Swapping residues in a nanobody against a DUF2318 protein

Our target is a bacterial DUF2318 domain-containing protein: MAGCLVLLLGTAHGPRFIKVEGDGIVAIQTRDFKPGSAEFYLYRDRAGAELRFLLARDSGGTLHAAMDACQRCYNYHKGYVTSHGYLVCKFCGNRYKLDAMESGLASCVPVKLPIQVTGQRVKIRSADLEHERGLF

Our starting nanobody, numbered sequentially along its chain, is: QVQLVETGGGLVQPGGSLKLSCAASGSISSFNRMGWYRQAPGKQRELVATMFDDGITYSEDSVKGRFTISRDNAKNTVYLQMNSLKPEDTAVYYCNAFLDDDDGTHYWGQGTQVTVSS

Modelled complex:
């Protein structure tokens, strides 16, 4: 089994992606989701397209979601990583505070993803994810 | 006009070290960040490390713990200390400075070759 080397290559160039599924609705448990952090997810639609997104909980406890892409850098397929309370674009190096991810150059901010928070869960419509398919 | 001049590249054996330097000159005295990209043959240019104007740094996962970015603000110069070099670090290394103006402007050096081989 050569899985260790392959796994290191997959994780060494970006955040770990949690695979999620849903038919109409993607539901994510947020019980252990710490303030000031972000988690990255992989959604695969019915056509096999892989759509990457993230959830961030800001320092005040509010959850936000964005696609792992922006309008300017999506063609380079790098996405984001978290560092010191920021999302950092792995292609251009721009950073965005988790508390204010929409602050900055409009074309460079992560593309917003609508969510519904119910208790310790986040619900995301598959259609909203699939609307952004062109970013991937 | 902005000029970025890289120095410090070269040939080194695996496990060796190099220190890259990038001096910025011209009409702009400060940038929102300065850092380093690299491009290996047949690969996309990638961000290696950058230092923001508040002193916070970001480094790509494959170089964390081996590469250290630092800056001398008085000289408008950024450095990349590269330790424990591996053959996969072989690339042209480009200095980059970013100014957060209307649409954001990247300034690039001409690049310096780093080759890690026995």
């Amino acid at each position: 089994m050569a899985g260790c080397l392959v796994l290191l290559l997959g994780t060494a160039h970006g955040p770990r992606f949690i695979k999620v599924e849903g038919d109409g609705i993607v539901a994510i448990q947020t019980r252990d989701f710490k303030p000031g952090s972000a988690e990255f997810y992989l959604y695969r639609d019915r056509a096999g397209a892989e759509l990457r997104f993230l959830l961030a909980r800001d320092s005040g406890g509010t959850l936000h979601a964005a696609m792992d892409a922006c309008q300017r850098c999506y063609n380079y397929h790098k996405g984001y990583v978290t560092s010191h309370g920021y999302l950092v674009c792995k292609f251009c190096g721009n950073r965005y505070k988790l508390d204010a991810m929409e602050s900055g150059l409009a074309s460079c901010v992560p593309v917003k993803l609508p969510i519904q928070v119910t208790g310790q869960r986040v619900k995301i419509r598959s259609a909203d994810l699939e609307h952004e398919r062109g970013l991937f | 006009q902005v000029q970025l001049v890289e120095t410090g590249g070269g040939l080194v054996q695996p496990g060796g070290s190099l220190k890259l330097s990038c001096a910025a000159s011209g009409s702009i005295s400060s940038f929102n960040r300065m850092g380093w990209y690299r491009q290996a043959p047949g690969k996309q240019r990638e961000l290696v490390a950058t230092m923001f104007d508040d002193g916070i740094t970001y480094s790509e996962d494959s170089v964390k713990g081996r590469f250290t970015i630092s800056r001398d603000n008085a000289k408008n110069t950024v450095y990349l200390q590269m330790n424990s070099l591996k053959p996969e670090d072989t690339a042209v290394y480009y200095c980059n400075a970013f100014l957060d103006d209307d649409d954001g402007t990247h300034y690039w050096g001409q690049g310096t070759q780093v080759t890690v081989s026995s």

Every structure here, and the effect of every swap, is computed rather than measured.

1. We begin with F52L/D54E/I56V, all in the binder's CDR2, and the predicted verdict is strongly destabilizing for binding. In the starting design, F52 rests against the target's R95, D54 forms a salt bridge with that arginine, and I56 leans on the target's H84. The swaps look conservative, yet the candidate cannot be placed reliably on the target. We cannot divide the blame among them, and the starting sequence remains our working design.

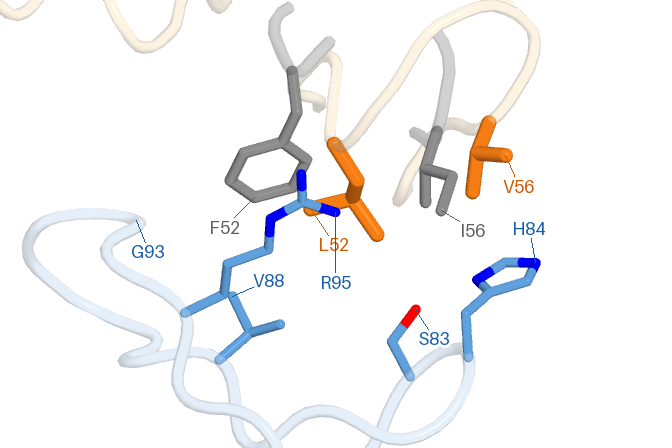
F52L/I56V is laid onto the earlier pose near target H84, V88 and R95, with old side chains gray, new ones orange and target residues blue. In every panel, a dashed line is a polar contact in that particular model; some don't hold up in repeat predictions, and the text doesn't count them.

2. The predicted effect of R33F/T57F/G104P, one swap in each CDR, is negative for binding. The binder's R33 hydrogen-bonds to target N94 and the backbone of C92 and G93, while its T57 and G104 only graze the surface. A phenylalanine side chain cannot make those bonds, which may be why the pose becomes uncertain, though the other swaps could contribute.

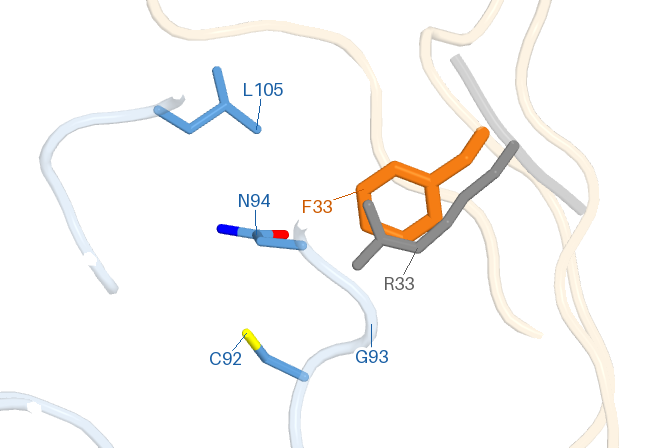
R33F is shown with target C92, G93, N94 and L105.

3. The binder with D103E, in CDR3, is predicted to roughly match the working design. D103 has a backbone hydrogen bond with the target's R72, whereas E103, with the same charge and one more carbon, only brushes that residue. The bond seems to count for little here, and we keep aspartate.

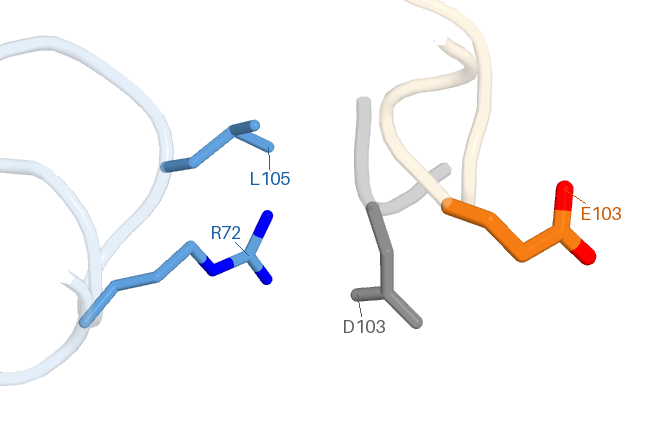
D103E appears beside target R72 and L105.

4. It seems that D54S/Y58S/D102W, placed in the working design, is very unfavorable to predicted binding. In CDR2, the serines remove the charge that pairs with target R95 and the ring that covers target V81 and V88. In CDR3, tryptophan adds bulk where D102 hardly reaches target L105. No dependable pose emerges, and any of the three could be responsible.

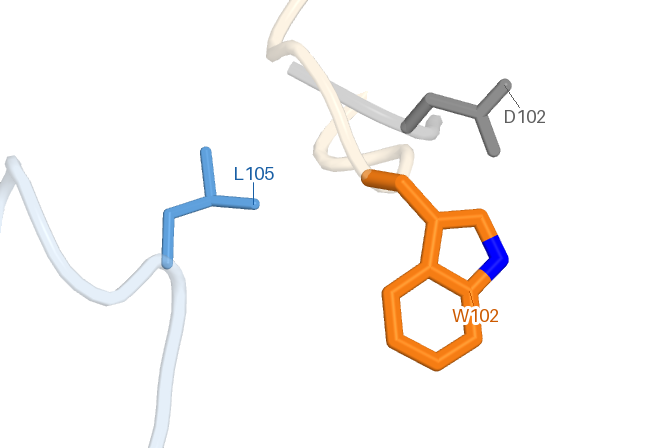
D102W is laid onto the earlier pose beside target L105.

5. With F52L alone, predicted affinity is far lower than the working design's. Leucine is still hydrophobic, but it lacks the flat ring that lies against the target's R95, and the binder no longer settles into a clear position. Aromatic faces pair well with arginine, so the ring probably matters. This swap alone could account for the first candidate's result, although that does not clear the other two.

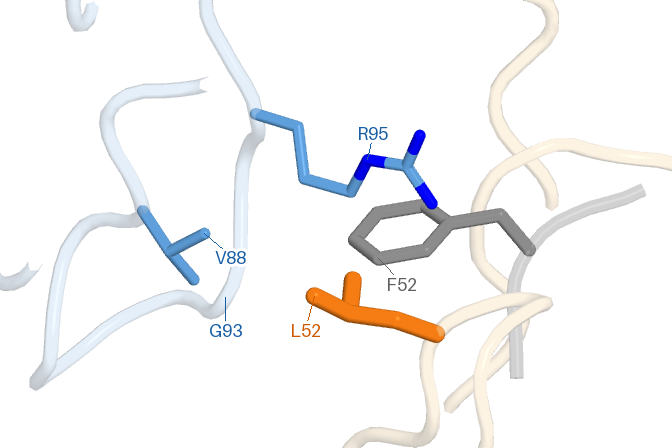
F52L is shown among target V88, G93 and R95.

6. F52Y, placed in the working design, shifts predicted binding favorably. Tyrosine keeps the ring against the target's R95 and adds a hydrogen bond to the backbone of target G93. Since the two side chains differ only by a hydroxyl, that bond is the likely source of the gain. We carry Y52 forward.

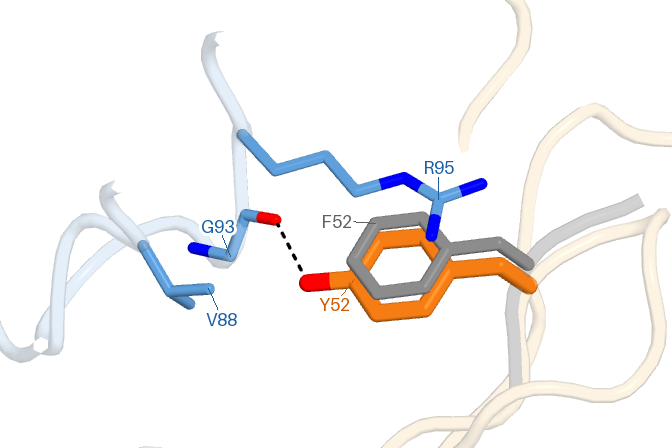
F52Y is shown with target V88, G93 and R95.

7. Next comes Y58A, in CDR2, and the computed verdict is strongly destabilizing for binding. Y58 lies across V81 and V88, two hydrophobic residues on the target's strands. Alanine's methyl is presumably too small to cover that patch, and the candidate has no trustworthy placement. Y58 stays.

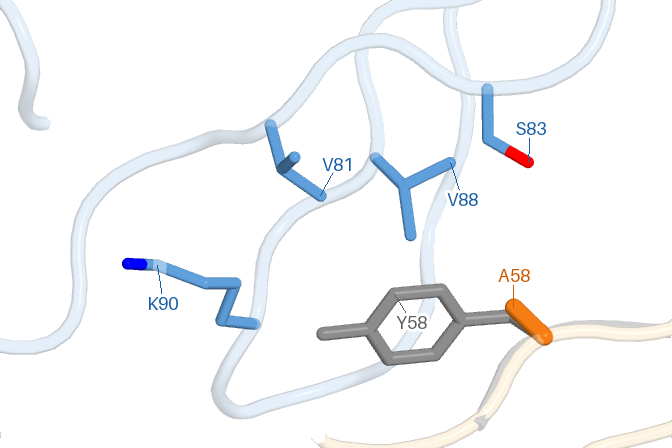
Y58A is overlaid on the earlier pose with target V81, S83, V88 and K90.

8. The expected effect of T57S on binding is neutral. This CDR2 residue only skims the target's S83 and H84, both before and after the swap. Threonine's extra methyl apparently does little, even next door to the sensitive Y58. With nothing gained, the working design keeps T57.

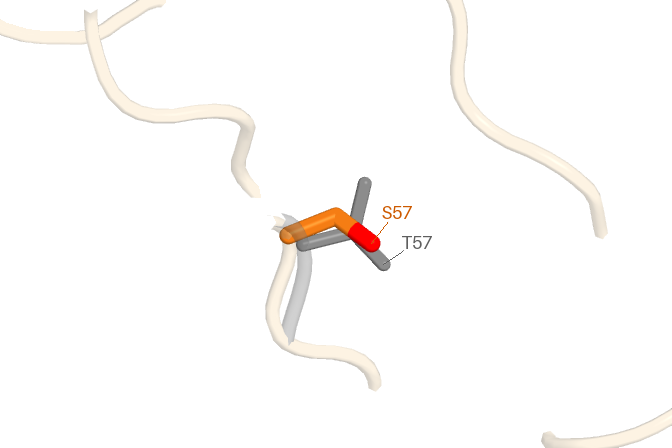
T57S is shown with no target residue near enough to draw.

9. The binder with Y58M is predicted to underperform the working design by a wide margin. Methionine still reaches the target's V88 but loses V81. Taken with the alanine result, this suggests that being hydrophobic is not enough, and that the patch suits a broad, rigid ring spanning both valines.

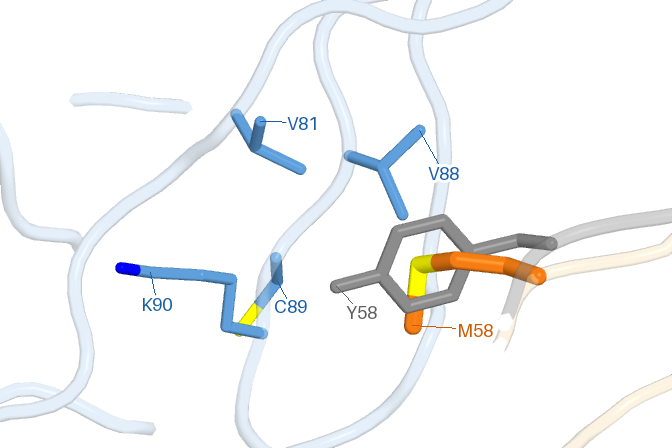
Y58M appears with target V81, V88, C89 and K90.

10. It seems that Y52D is highly unfavorable to modelled binding. You might expect an aspartate to pair with the target's positive R95. But the swap removes both the ring against that arginine and the hydroxyl that reaches target G93, and no convincing pose remains. Charge apparently cannot stand in for shape and reach here.

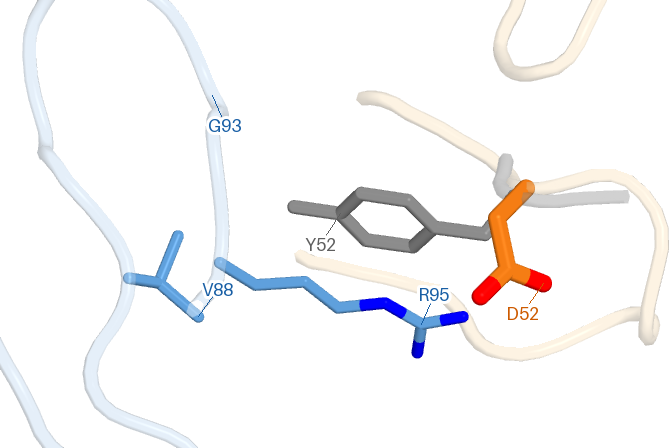
Y52D is laid onto the earlier pose near target V88, G93 and R95.

11. For F98V/D100N/D102F, all in CDR3, predicted affinity is higher than the working design's. The direct contacts do little to explain it. Position 98 gives up a faint touch on target N94, position 100 has no lasting contact either way, and position 102 still only grazes target L105. Elsewhere, the binder's H106 now rests on target C92, so the loop may sit differently after shedding two negative charges. No single swap earns the credit, and all three go forward.

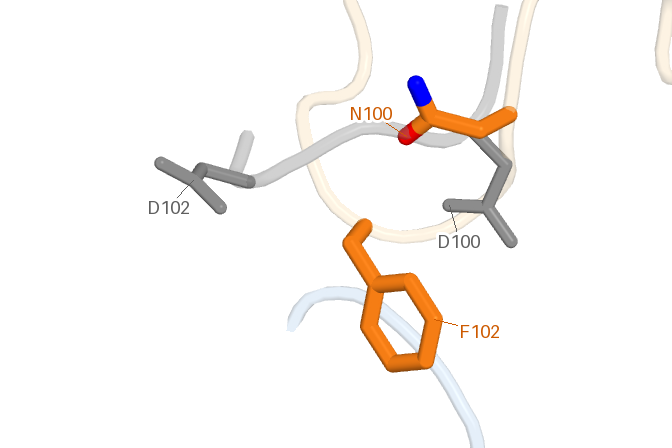
D100N/D102F is shown with the old binder laid onto the new pose and no target residue close enough to draw.

12. Y52Q, placed in the working design, shifts predicted binding sharply for the worse. Glutamine can form hydrogen bonds, as tyrosine does with target G93, but it offers no aromatic face to target R95. The binder's placement becomes uncertain, which again points to the ring.

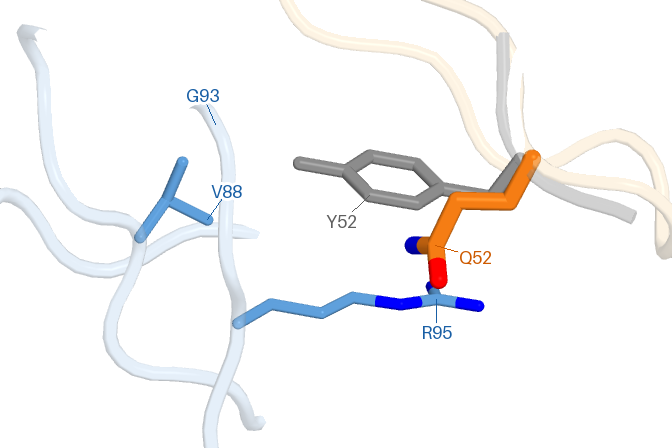
Y52Q is overlaid on the earlier pose with target V88, G93 and R95.

13. Now take Y52T/D53Y/F102L, where the predicted verdict is heavily destabilizing for binding. Besides losing the tyrosine's contacts, CDR2 gives up D53, which in the working design forms a salt bridge with target R95. The binder's F102 has only a glancing contact with target L105 to lose. No reliable pose is found, plausibly because two partners of R95 change at once, though the swaps are not separated.

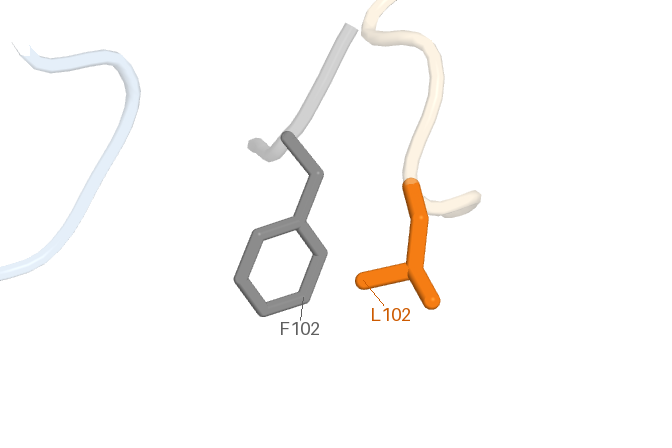
F102L is laid onto the earlier pose, with no target residue close enough to draw.

14. The effect of D103E on the present working design's predicted binding is positive. D103 now only brushes target R72 and L105, while E103 makes a backbone hydrogen bond with target S107. The binder's F102 also settles against target A106, with a hydrogen bond between their backbones, and its N32 meets target L105. In exchange, the binder loses Q44's hydrogen bond to target Y76, E46's salt bridge with target K78, and H106's contact with target C92. This same swap is neutral in candidate 3, so its value seems to depend on the swaps adopted since. We carry E103 forward.

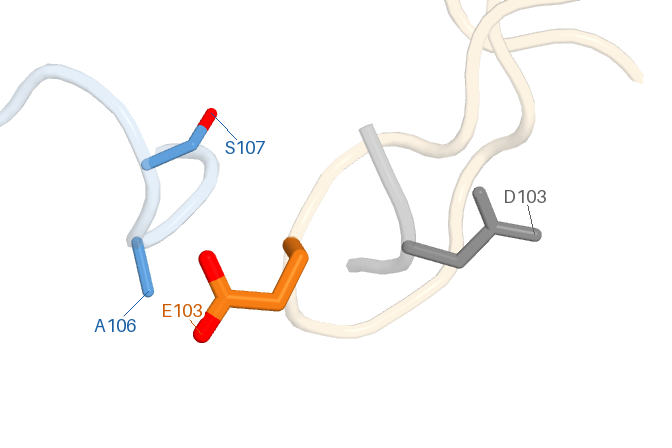
D103E appears beside target A106 and S107.

15. The binder with N32W/Y52E/D53E is expected to fall far short of the working design. In CDR1, a bulky tryptophan replaces the asparagine against target L105. In CDR2, the ring beside target R95 disappears and an acid that pairs with R95 grows longer. Without a credible pose we cannot rank these causes, but the result fits the earlier losses of the ring.

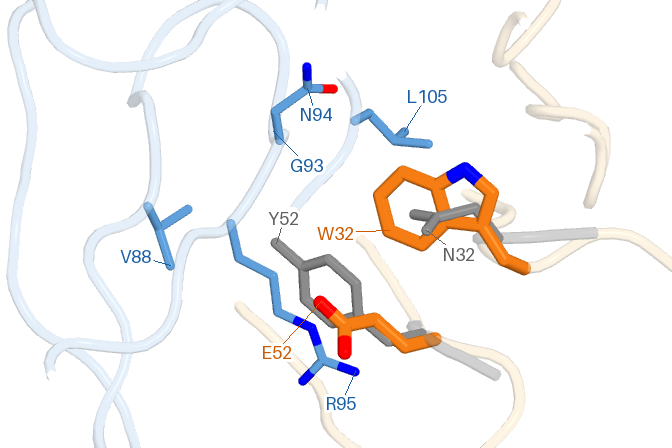
N32W/Y52E is laid onto the earlier pose near target G93, N94, R95 and L105.

16. It seems that R33L/Y52A/T57L is also very unfavorable to computed binding. Leucine and alanine side chains cannot supply the hydrogen bonds that R33 and Y52 make along the target's C92 to N94, while T57 has little contact to lose. The candidate finds no definite placement. Losing those bonds and the ring is a reasonable explanation, though no swap is isolated.

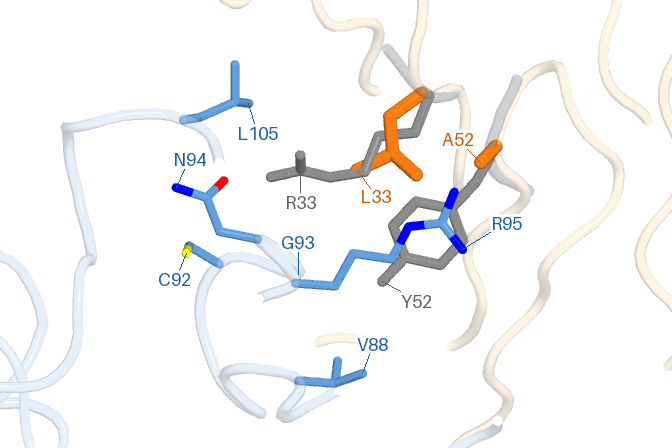
R33L/Y52A is overlaid on the earlier pose near target C92, G93, N94 and R95.

17. With R33I alone, in CDR1, predicted affinity is far lower than the working design's. Arginine lies along target G93 and N94 and hydrogen-bonds to N94 and the C92 backbone. Isoleucine keeps only a nonpolar contact with N94, and a new contact between the binder's Y37 and target C92 does not compensate. This stretch appears to need arginine's length and hydrogen-bond donors, so R33 stays.

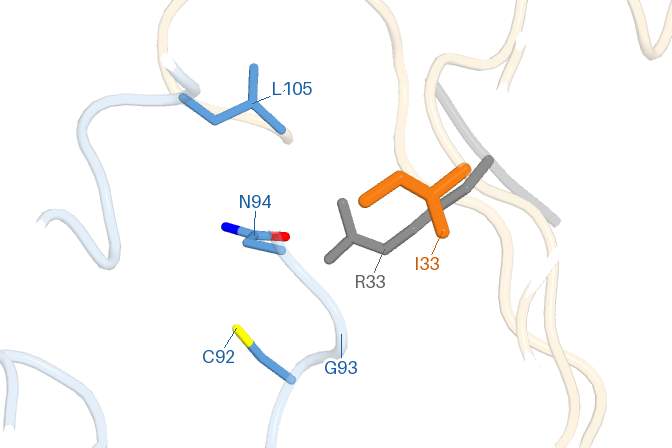
R33I is shown with target C92, G93, N94 and L105.

18. L99F, placed in the working design, leaves predicted binding about where it was. Leucine and phenylalanine at this CDR3 position both make only passing contact with target L105, so the larger ring seems to find nothing more to hold. We keep L99.

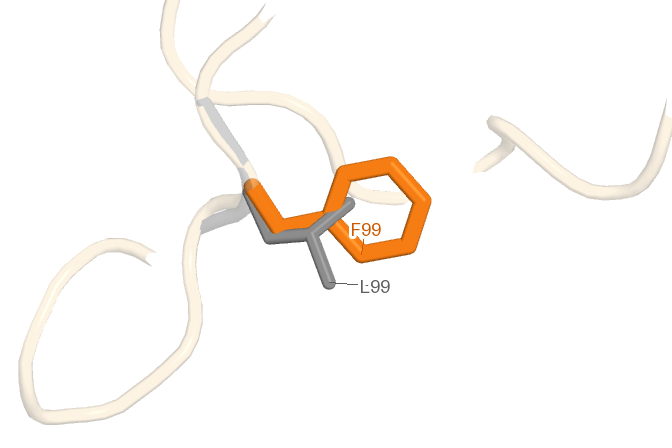
L99F is shown with no target residue near enough to draw.

The best design overall is candidate 14, which carries F52Y/F98V/D100N/D102F/D103E. It is predicted to bind far better than the start, and its interface is modelled with confidence.

Its sequence is: QVQLVETGGGLVQPGGSLKLSCAASGSISSFNRMGWYRQAPGKQRELVATMYDDGITYSEDSVKGRFTISRDNAKNTVYLQMNSLKPEDTAVYYCNAVLNDFEGTHYWGQGTQVTVSS

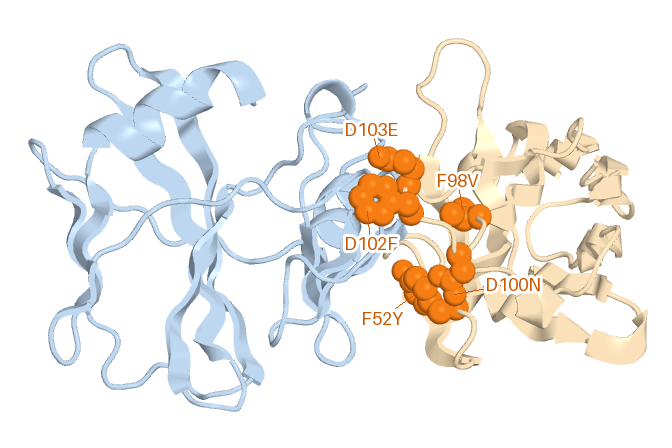
The whole final complex has the target in pale blue, the binder in pale orange, and the side chains of F52Y/F98V/D100N/D102F/D103E as orange spheres.

So what does this target want from a binder? The predictions favor a close fit to its stretch from F91 to R95. On the binder, that means arginine at 33 to bond with target C92 and N94, and an aromatic ring at 52 against target R95, preferably tyrosine, which also reaches the G93 backbone. They also favor tyrosine at 58, spanning target V81 and V88. The binder's D53 and D54 pair with R95, and its framework Y37 bonds to the backbone of target F91 and C92, although none of those three is tested alone.

In CDR3, the predictions favor V98, N100 and F102 as a group, and E103 in that setting, where the loop makes backbone hydrogen bonds with target A106 and S107. Binder positions 57 and 99 sit at the margin and tolerate the modest single swaps tried there.

The predictions argue against removing the ring at binder position 52 or 58, even for another hydrophobic side chain, and against trading R33 for a hydrophobic residue. They also favor revisiting a neutral swap once the residues around it have changed.